Interviewer: The target is the protein from the first ORF in transposon ISC1904, possibly just one domain: MLRPKEACQRLGISYATLREYVKKGYIKPVILQSGKWRFREEDVERLMGIIRKRKVILYARVSSSTQKDDLVNQVKYLEEQVKEYDQVITDIGSKLNMKRKGFLKLLRMILNNEVSRVVVAYPDRLVRFGFEILEEVCKAHGCEIVVINQEDKEEELVEDLVSILVSFSGKLYGMRSHKYEKVKKCVEELKN

The starting design is a 63-residue minibinder: DILDELFRIQREYKADVAMLGQKAYEAGGNDASIENFVMAVQILGVVNELIKMAKKREAEARQ

Where does it sit?

Designer: Its second helix lies along a largely hydrophobic target surface including L104, F129, I133 and F168. Its first meets the target helix running through K179 and L190. All structures and binding effects here are computed estimates, untested by experiment.

Interviewer: How does I2F+M39S+Q42M+G45L fare?

Designer: Binder I2 touches target C186, E189 and L190, M39 meets F168, K171 and L172, and G45 grazes G130. Binder Q42 hydrogen-bonds to target F129's backbone. Predicted affinity decreases sharply, so the start remains the incumbent, our running best. No reliable pose emerges, leaving lost bonding or crowding as guesses.

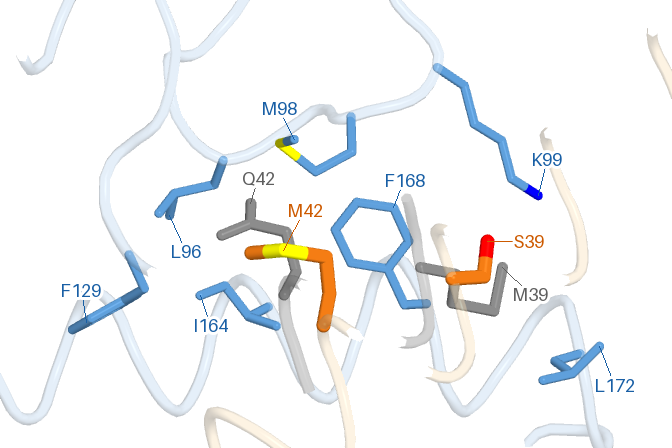
Q42M and M39S near target F129 and F168, with old side chains gray, new ones orange and target residues blue. Dashes in these pictures mark polar contacts in a single prediction; some don't hold up in repeat predictions, and the text doesn't count them.

Interviewer: What about V41I?

Designer: The valine rests against target G130 and I133. Predicted affinity increases, and this becomes the incumbent. Isoleucine keeps both partners, and its extra carbon probably fills the space better.

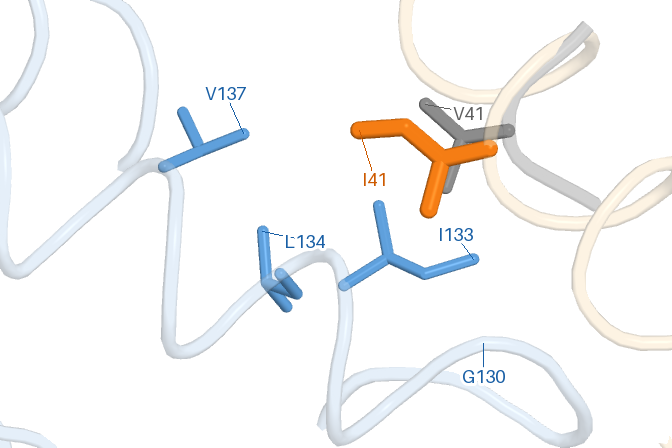
V41I beside target G130, I133, L134 and V137.

Interviewer: And N48L+M53W?

Designer: Binder N48 brushes target I133, while M53 touches L190. The ranking is essentially unchanged, so neither edit stays. Leucine now packs against target I133 and tryptophan adds V158, but the extra contact brings no evident benefit.

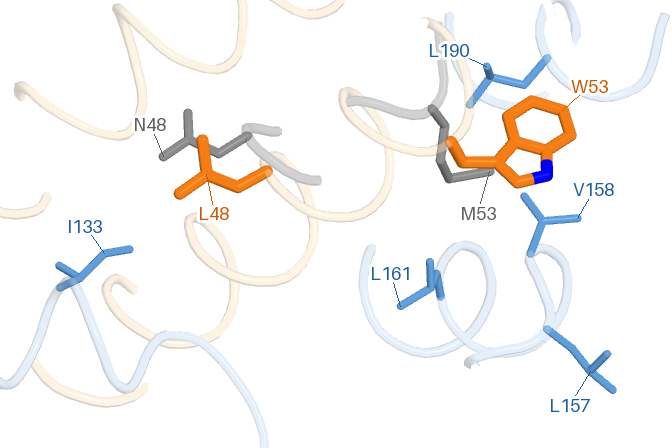
M53W and N48L with target I133, V158 and L190.

Interviewer: What does A40S do?

Designer: The alanine hardly reaches target L172. Predicted affinity holds about level, and the incumbent stands. Serine sits just as loosely, suggesting its hydroxyl finds nothing useful to do.

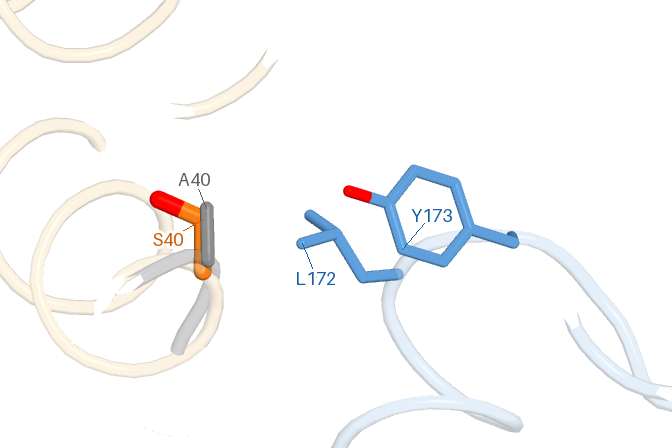
A40S near target L172 and Y173.

Interviewer: How about L44R+M53L?

Designer: Binder L44 lies against target I133, and M53 against L190. The pair ranks lower and is dropped. Both replacements keep those partners, though binder Q42 loses a hydrogen bond to target R128's backbone. A charge beside hydrophobic I133 may be costly, but neither edit is isolated.

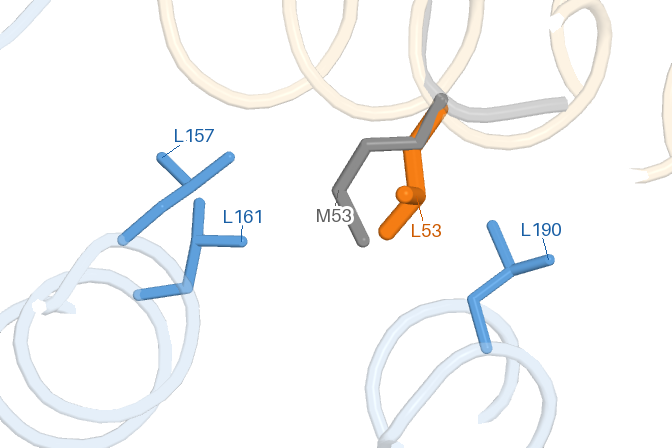
M53L among target L157, L161 and L190.

Interviewer: What happens with Y25T+G29Y?

Designer: Binder Y25 touches target H141, and G29, in the binder's loop, skims R108. Predicted affinity increases, and both edits carry forward. Threonine makes no lasting contact, while the new tyrosine meets target L111 and N112, hydrogen-bonds to target K24 and bonds through its backbone to R108. The loop plausibly gains an anchor, although either edit could contribute.

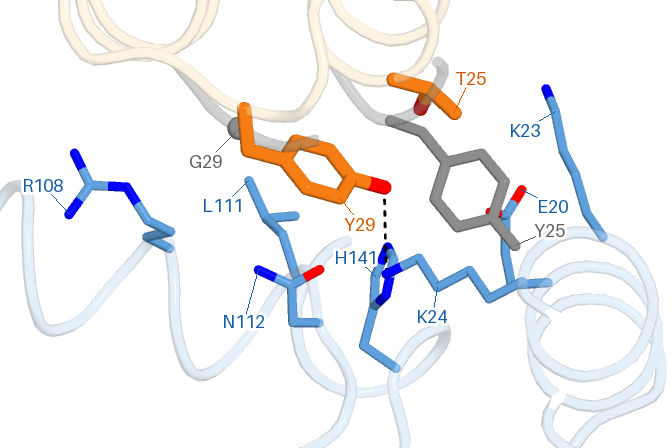
G29Y and Y25T with target K24, R108, L111, N112 and H141.

Interviewer: And E35D?

Designer: The glutamate lies against target K99 and L104. This ranks lower, so glutamate stays. Aspartate keeps the charge and the K99 contact but loses L104, apparently being one carbon too short.

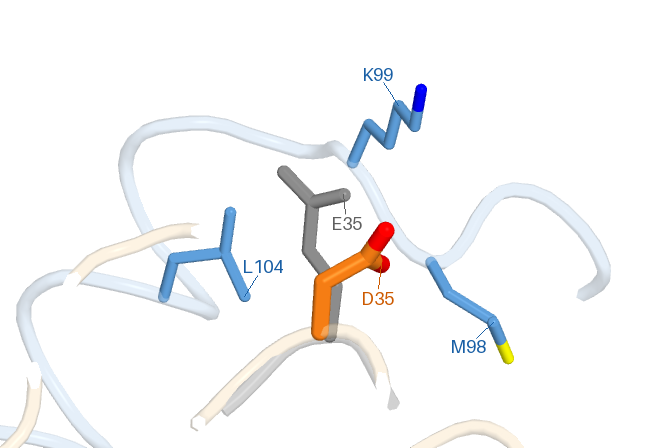
E35D beside target M98, K99 and L104.

Interviewer: Where does L20D+Y29F+I43N+G45A land?

Designer: Binder L20 touches target L172, Y29 holds its loop contacts, I43 meets F168 and S169, and G45 grazes F129. It ranks below the incumbent and is discarded. Aspartate has no stable partner, and phenylalanine, lacking the hydroxyl, loses target K24. Asparagine shifts to target L172 and M175, and alanine meets F129. Putting polar groups in place of hydrophobic ones may hurt, but the causes are entangled.

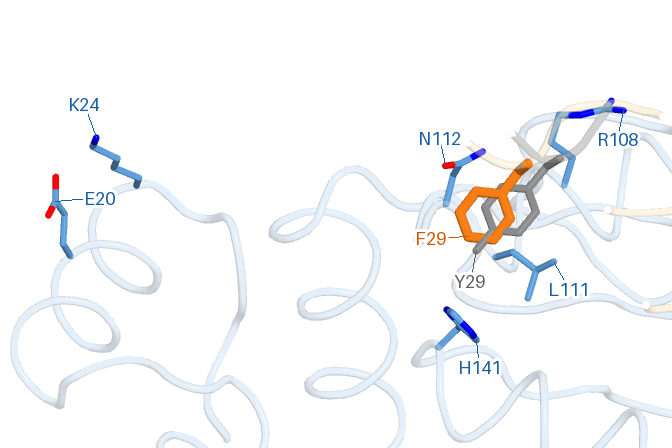
Y29F near target K24, R108, L111 and N112.

Interviewer: What comes of I2K+I43M?

Designer: Binder I2 contacts target C186, E189 and L190, and I43 contacts F168 and S169. Predicted affinity scarcely moves, leaving the incumbent in place. Lysine trades packing for a salt bridge to target E189, while methionine reaches L165, F168 and V183. Gains and losses may cancel.

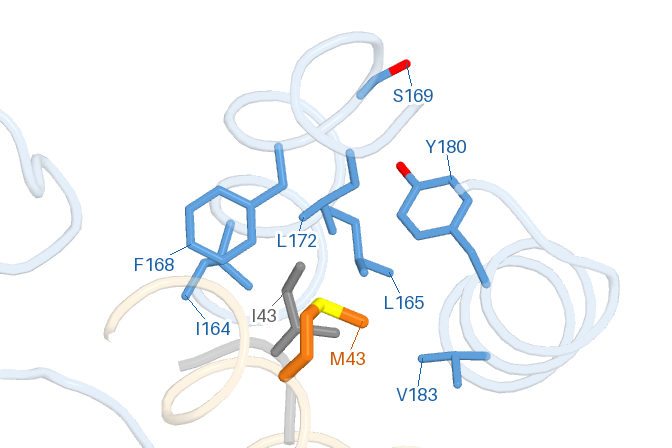
I43M among target L165, F168, S169 and V183.

Interviewer: And the trial of Y29T+E35D?

Designer: The tyrosine engages target K24, R108, L111 and N112, and the glutamate K99 and L104. Predicted affinity decreases, so both are retained. Threonine keeps only the backbone bond to target R108, and aspartate only K99. Since E35D alone ranks lower, threonine's share is uncertain.

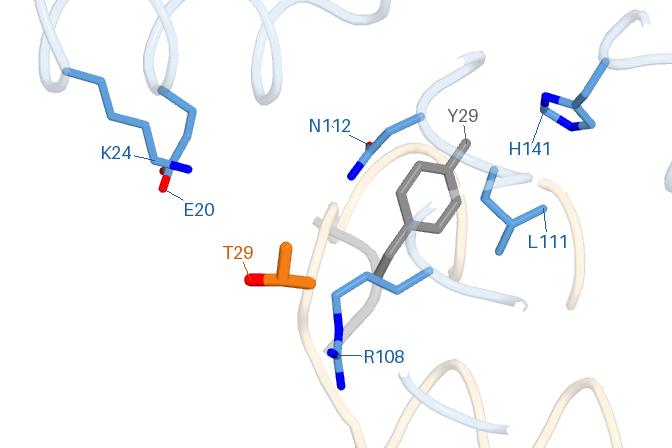
Y29T near target K24, R108, L111 and N112.

Interviewer: How does L6W+I41W compare?

Designer: Binder L6 touches target C186, and I41 touches G130 and I133. It ranks far lower, and the incumbent holds. Binder W6 spreads over target V183, C186 and V187, and W41 over L107, I133, L134 and V137. Binder I2, V38 and Q42 lose contacts, so the bulky rings may disturb the surrounding fit.

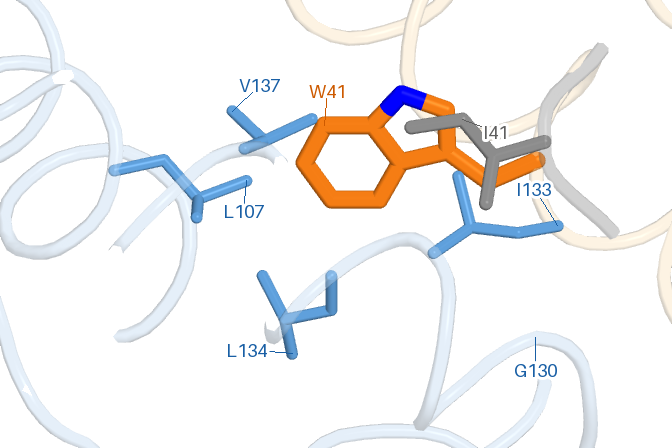
I41W among target L107, I133, L134 and V137.

Interviewer: What about L6A+I9L+I34L+I43M?

Designer: Binder L6 meets target C186, I9 meets K182, I34 spans L104, L107, R108 and L111, and I43 meets F168 and S169. The combination ranks higher and becomes the incumbent. Alanine loses steady contact, and binder L34 keeps only target L107 and R108. However, binder L9 adds target K179 and V183, and M43 spans F168 and V183. Better packing around V183 is plausible, though no single edit can take credit.

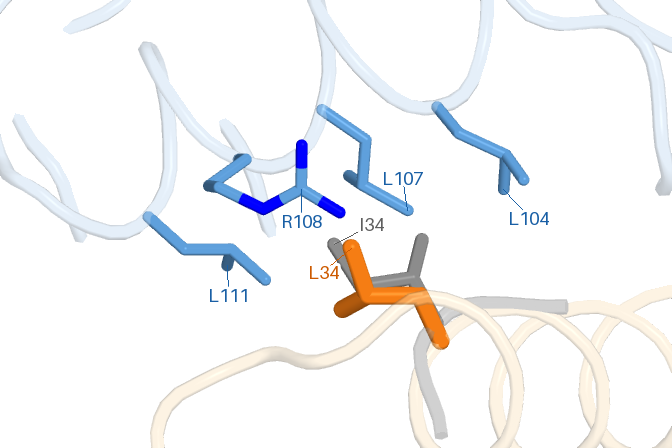
I34L beside target L104, L107, R108 and L111.

Interviewer: And V38I?

Designer: The valine sits against target M98 and F103. The designs rank about equally, so valine stays. Isoleucine adds target V127, suggesting room for another carbon but little need for it.

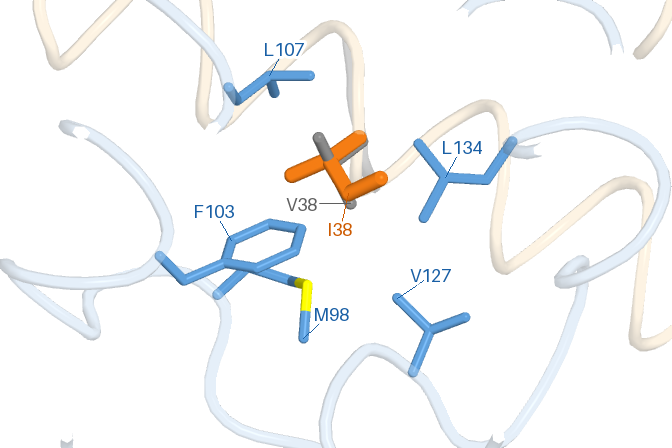
V38I among target M98, F103 and V127.

Interviewer: What does E12W+E35R+L44I+G45S do?

Designer: Binder E12 touches target K179, E35 touches K99 and L104, L44 meets I133, and G45 skims F129 and G130. Predicted affinity decreases greatly, and nothing carries forward. Tryptophan adds target K182, arginine moves to M98, isoleucine keeps I133, and serine meets F129 and hydrogen-bonds to G130's backbone. Removing acids near target lysines could be costly, as could crowding at binder position 45.

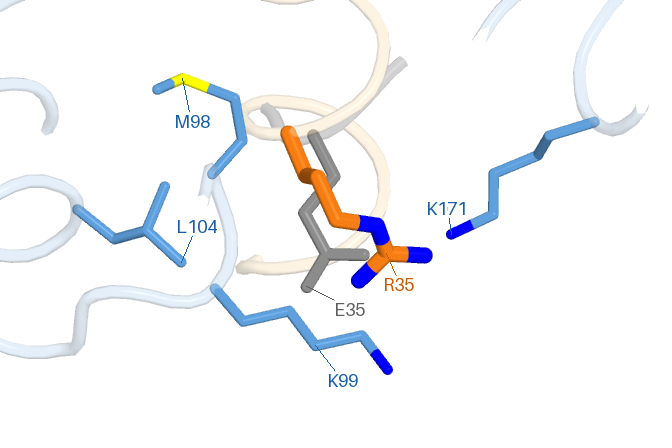
E35R near target M98, K99, L104 and K171.

Interviewer: How does L34D+M39Q+M43F+L44S fare?

Designer: Binder L34 contacts target L107 and R108, M39 contacts F168, K171 and Y173, M43 contacts F168 and V183, and L44 contacts I133. It ranks much lower, so the incumbent remains. The pose shifts, with aspartate disengaged and serine only brushing target I133. Glutamine hydrogen-bonds to target K171, and phenylalanine meets L165 and F168. Stripping hydrophobic side chains from this face is the likely cost.

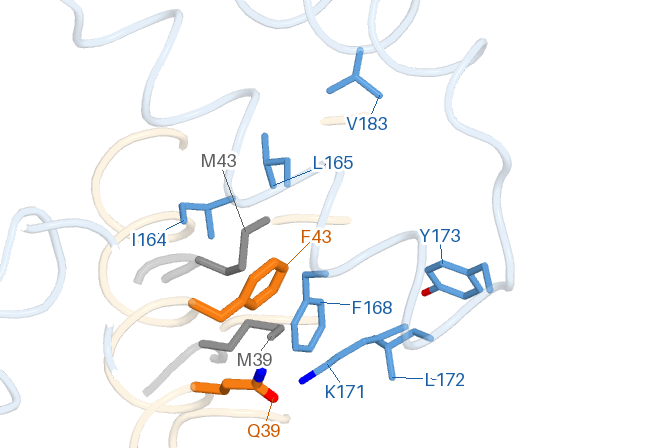
M43F and M39Q with target L165, F168, K171 and Y173.

Interviewer: And M19R+R57K?

Designer: Binder M19 has no regular partner, while R57 hydrogen-bonds to the backbone of target E189, L190 and N192. Predicted affinity is about the same, and the incumbent stays. The new arginine grazes target G174, and lysine keeps only packing against L190. Those bonds may add little, perhaps because water competes for them.

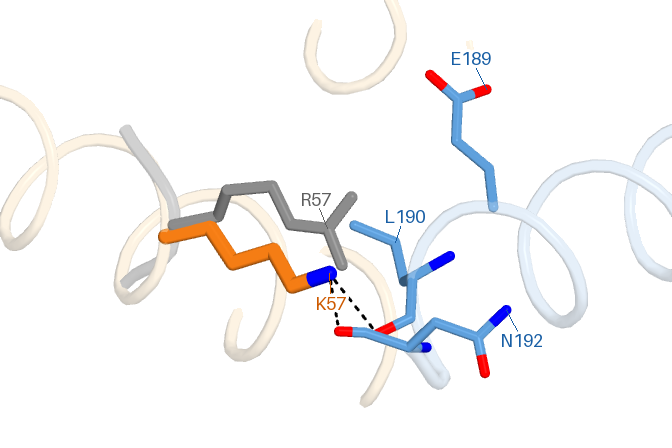
R57K beside target E189, L190 and N192.

Interviewer: Which design ranks highest overall?

Designer: The one carrying L6A+I9L+Y25T+G29Y+I34L+V41I+I43M, which ranks far above the start and has a confidently predicted interface: DILDEAFRLQREYKADVAMLGQKATEAGYNDASLENFVMAIQMLGVVNELIKMAKKREAEARQ

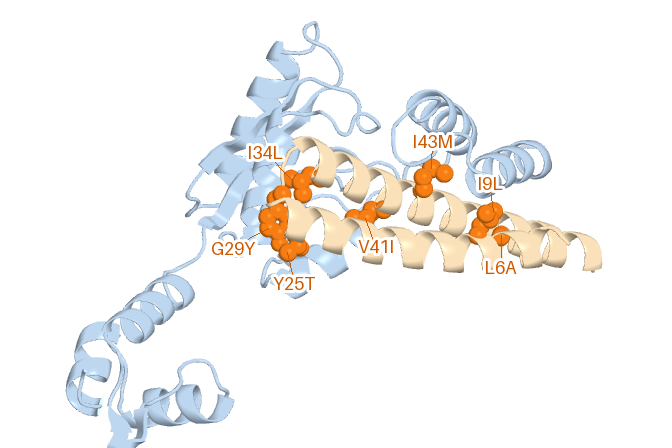
The final complex, with the target pale blue, the binder pale orange and side chains differing from the start as orange spheres.

Interviewer: So what does this target want from a binder?

Designer: The predictions favor a hydrophobic face on the binder's second helix, with medium-sized side chains at 34, 38, 39, 41, 43 and 44. Isoleucine at 41 is the only gain traced to a single edit. Within that face, binder Q42 supplies hydrogen bonds to the target backbone. Around it, the favored design has L9 joining M43 on target V183, a loop tyrosine at 29 against L111 and N112, and a glutamate at 35 long enough to reach both K99 and L104.

They disfavor shortening that glutamate. With less certainty, because the edits come in groups, they also disfavor polar replacements on the hydrophobic face, tryptophans together at 6 and 41, and anything larger than glycine at 45. Added contacts alone do not reliably raise predicted affinity, so size and chemistry should match the space each side chain occupies.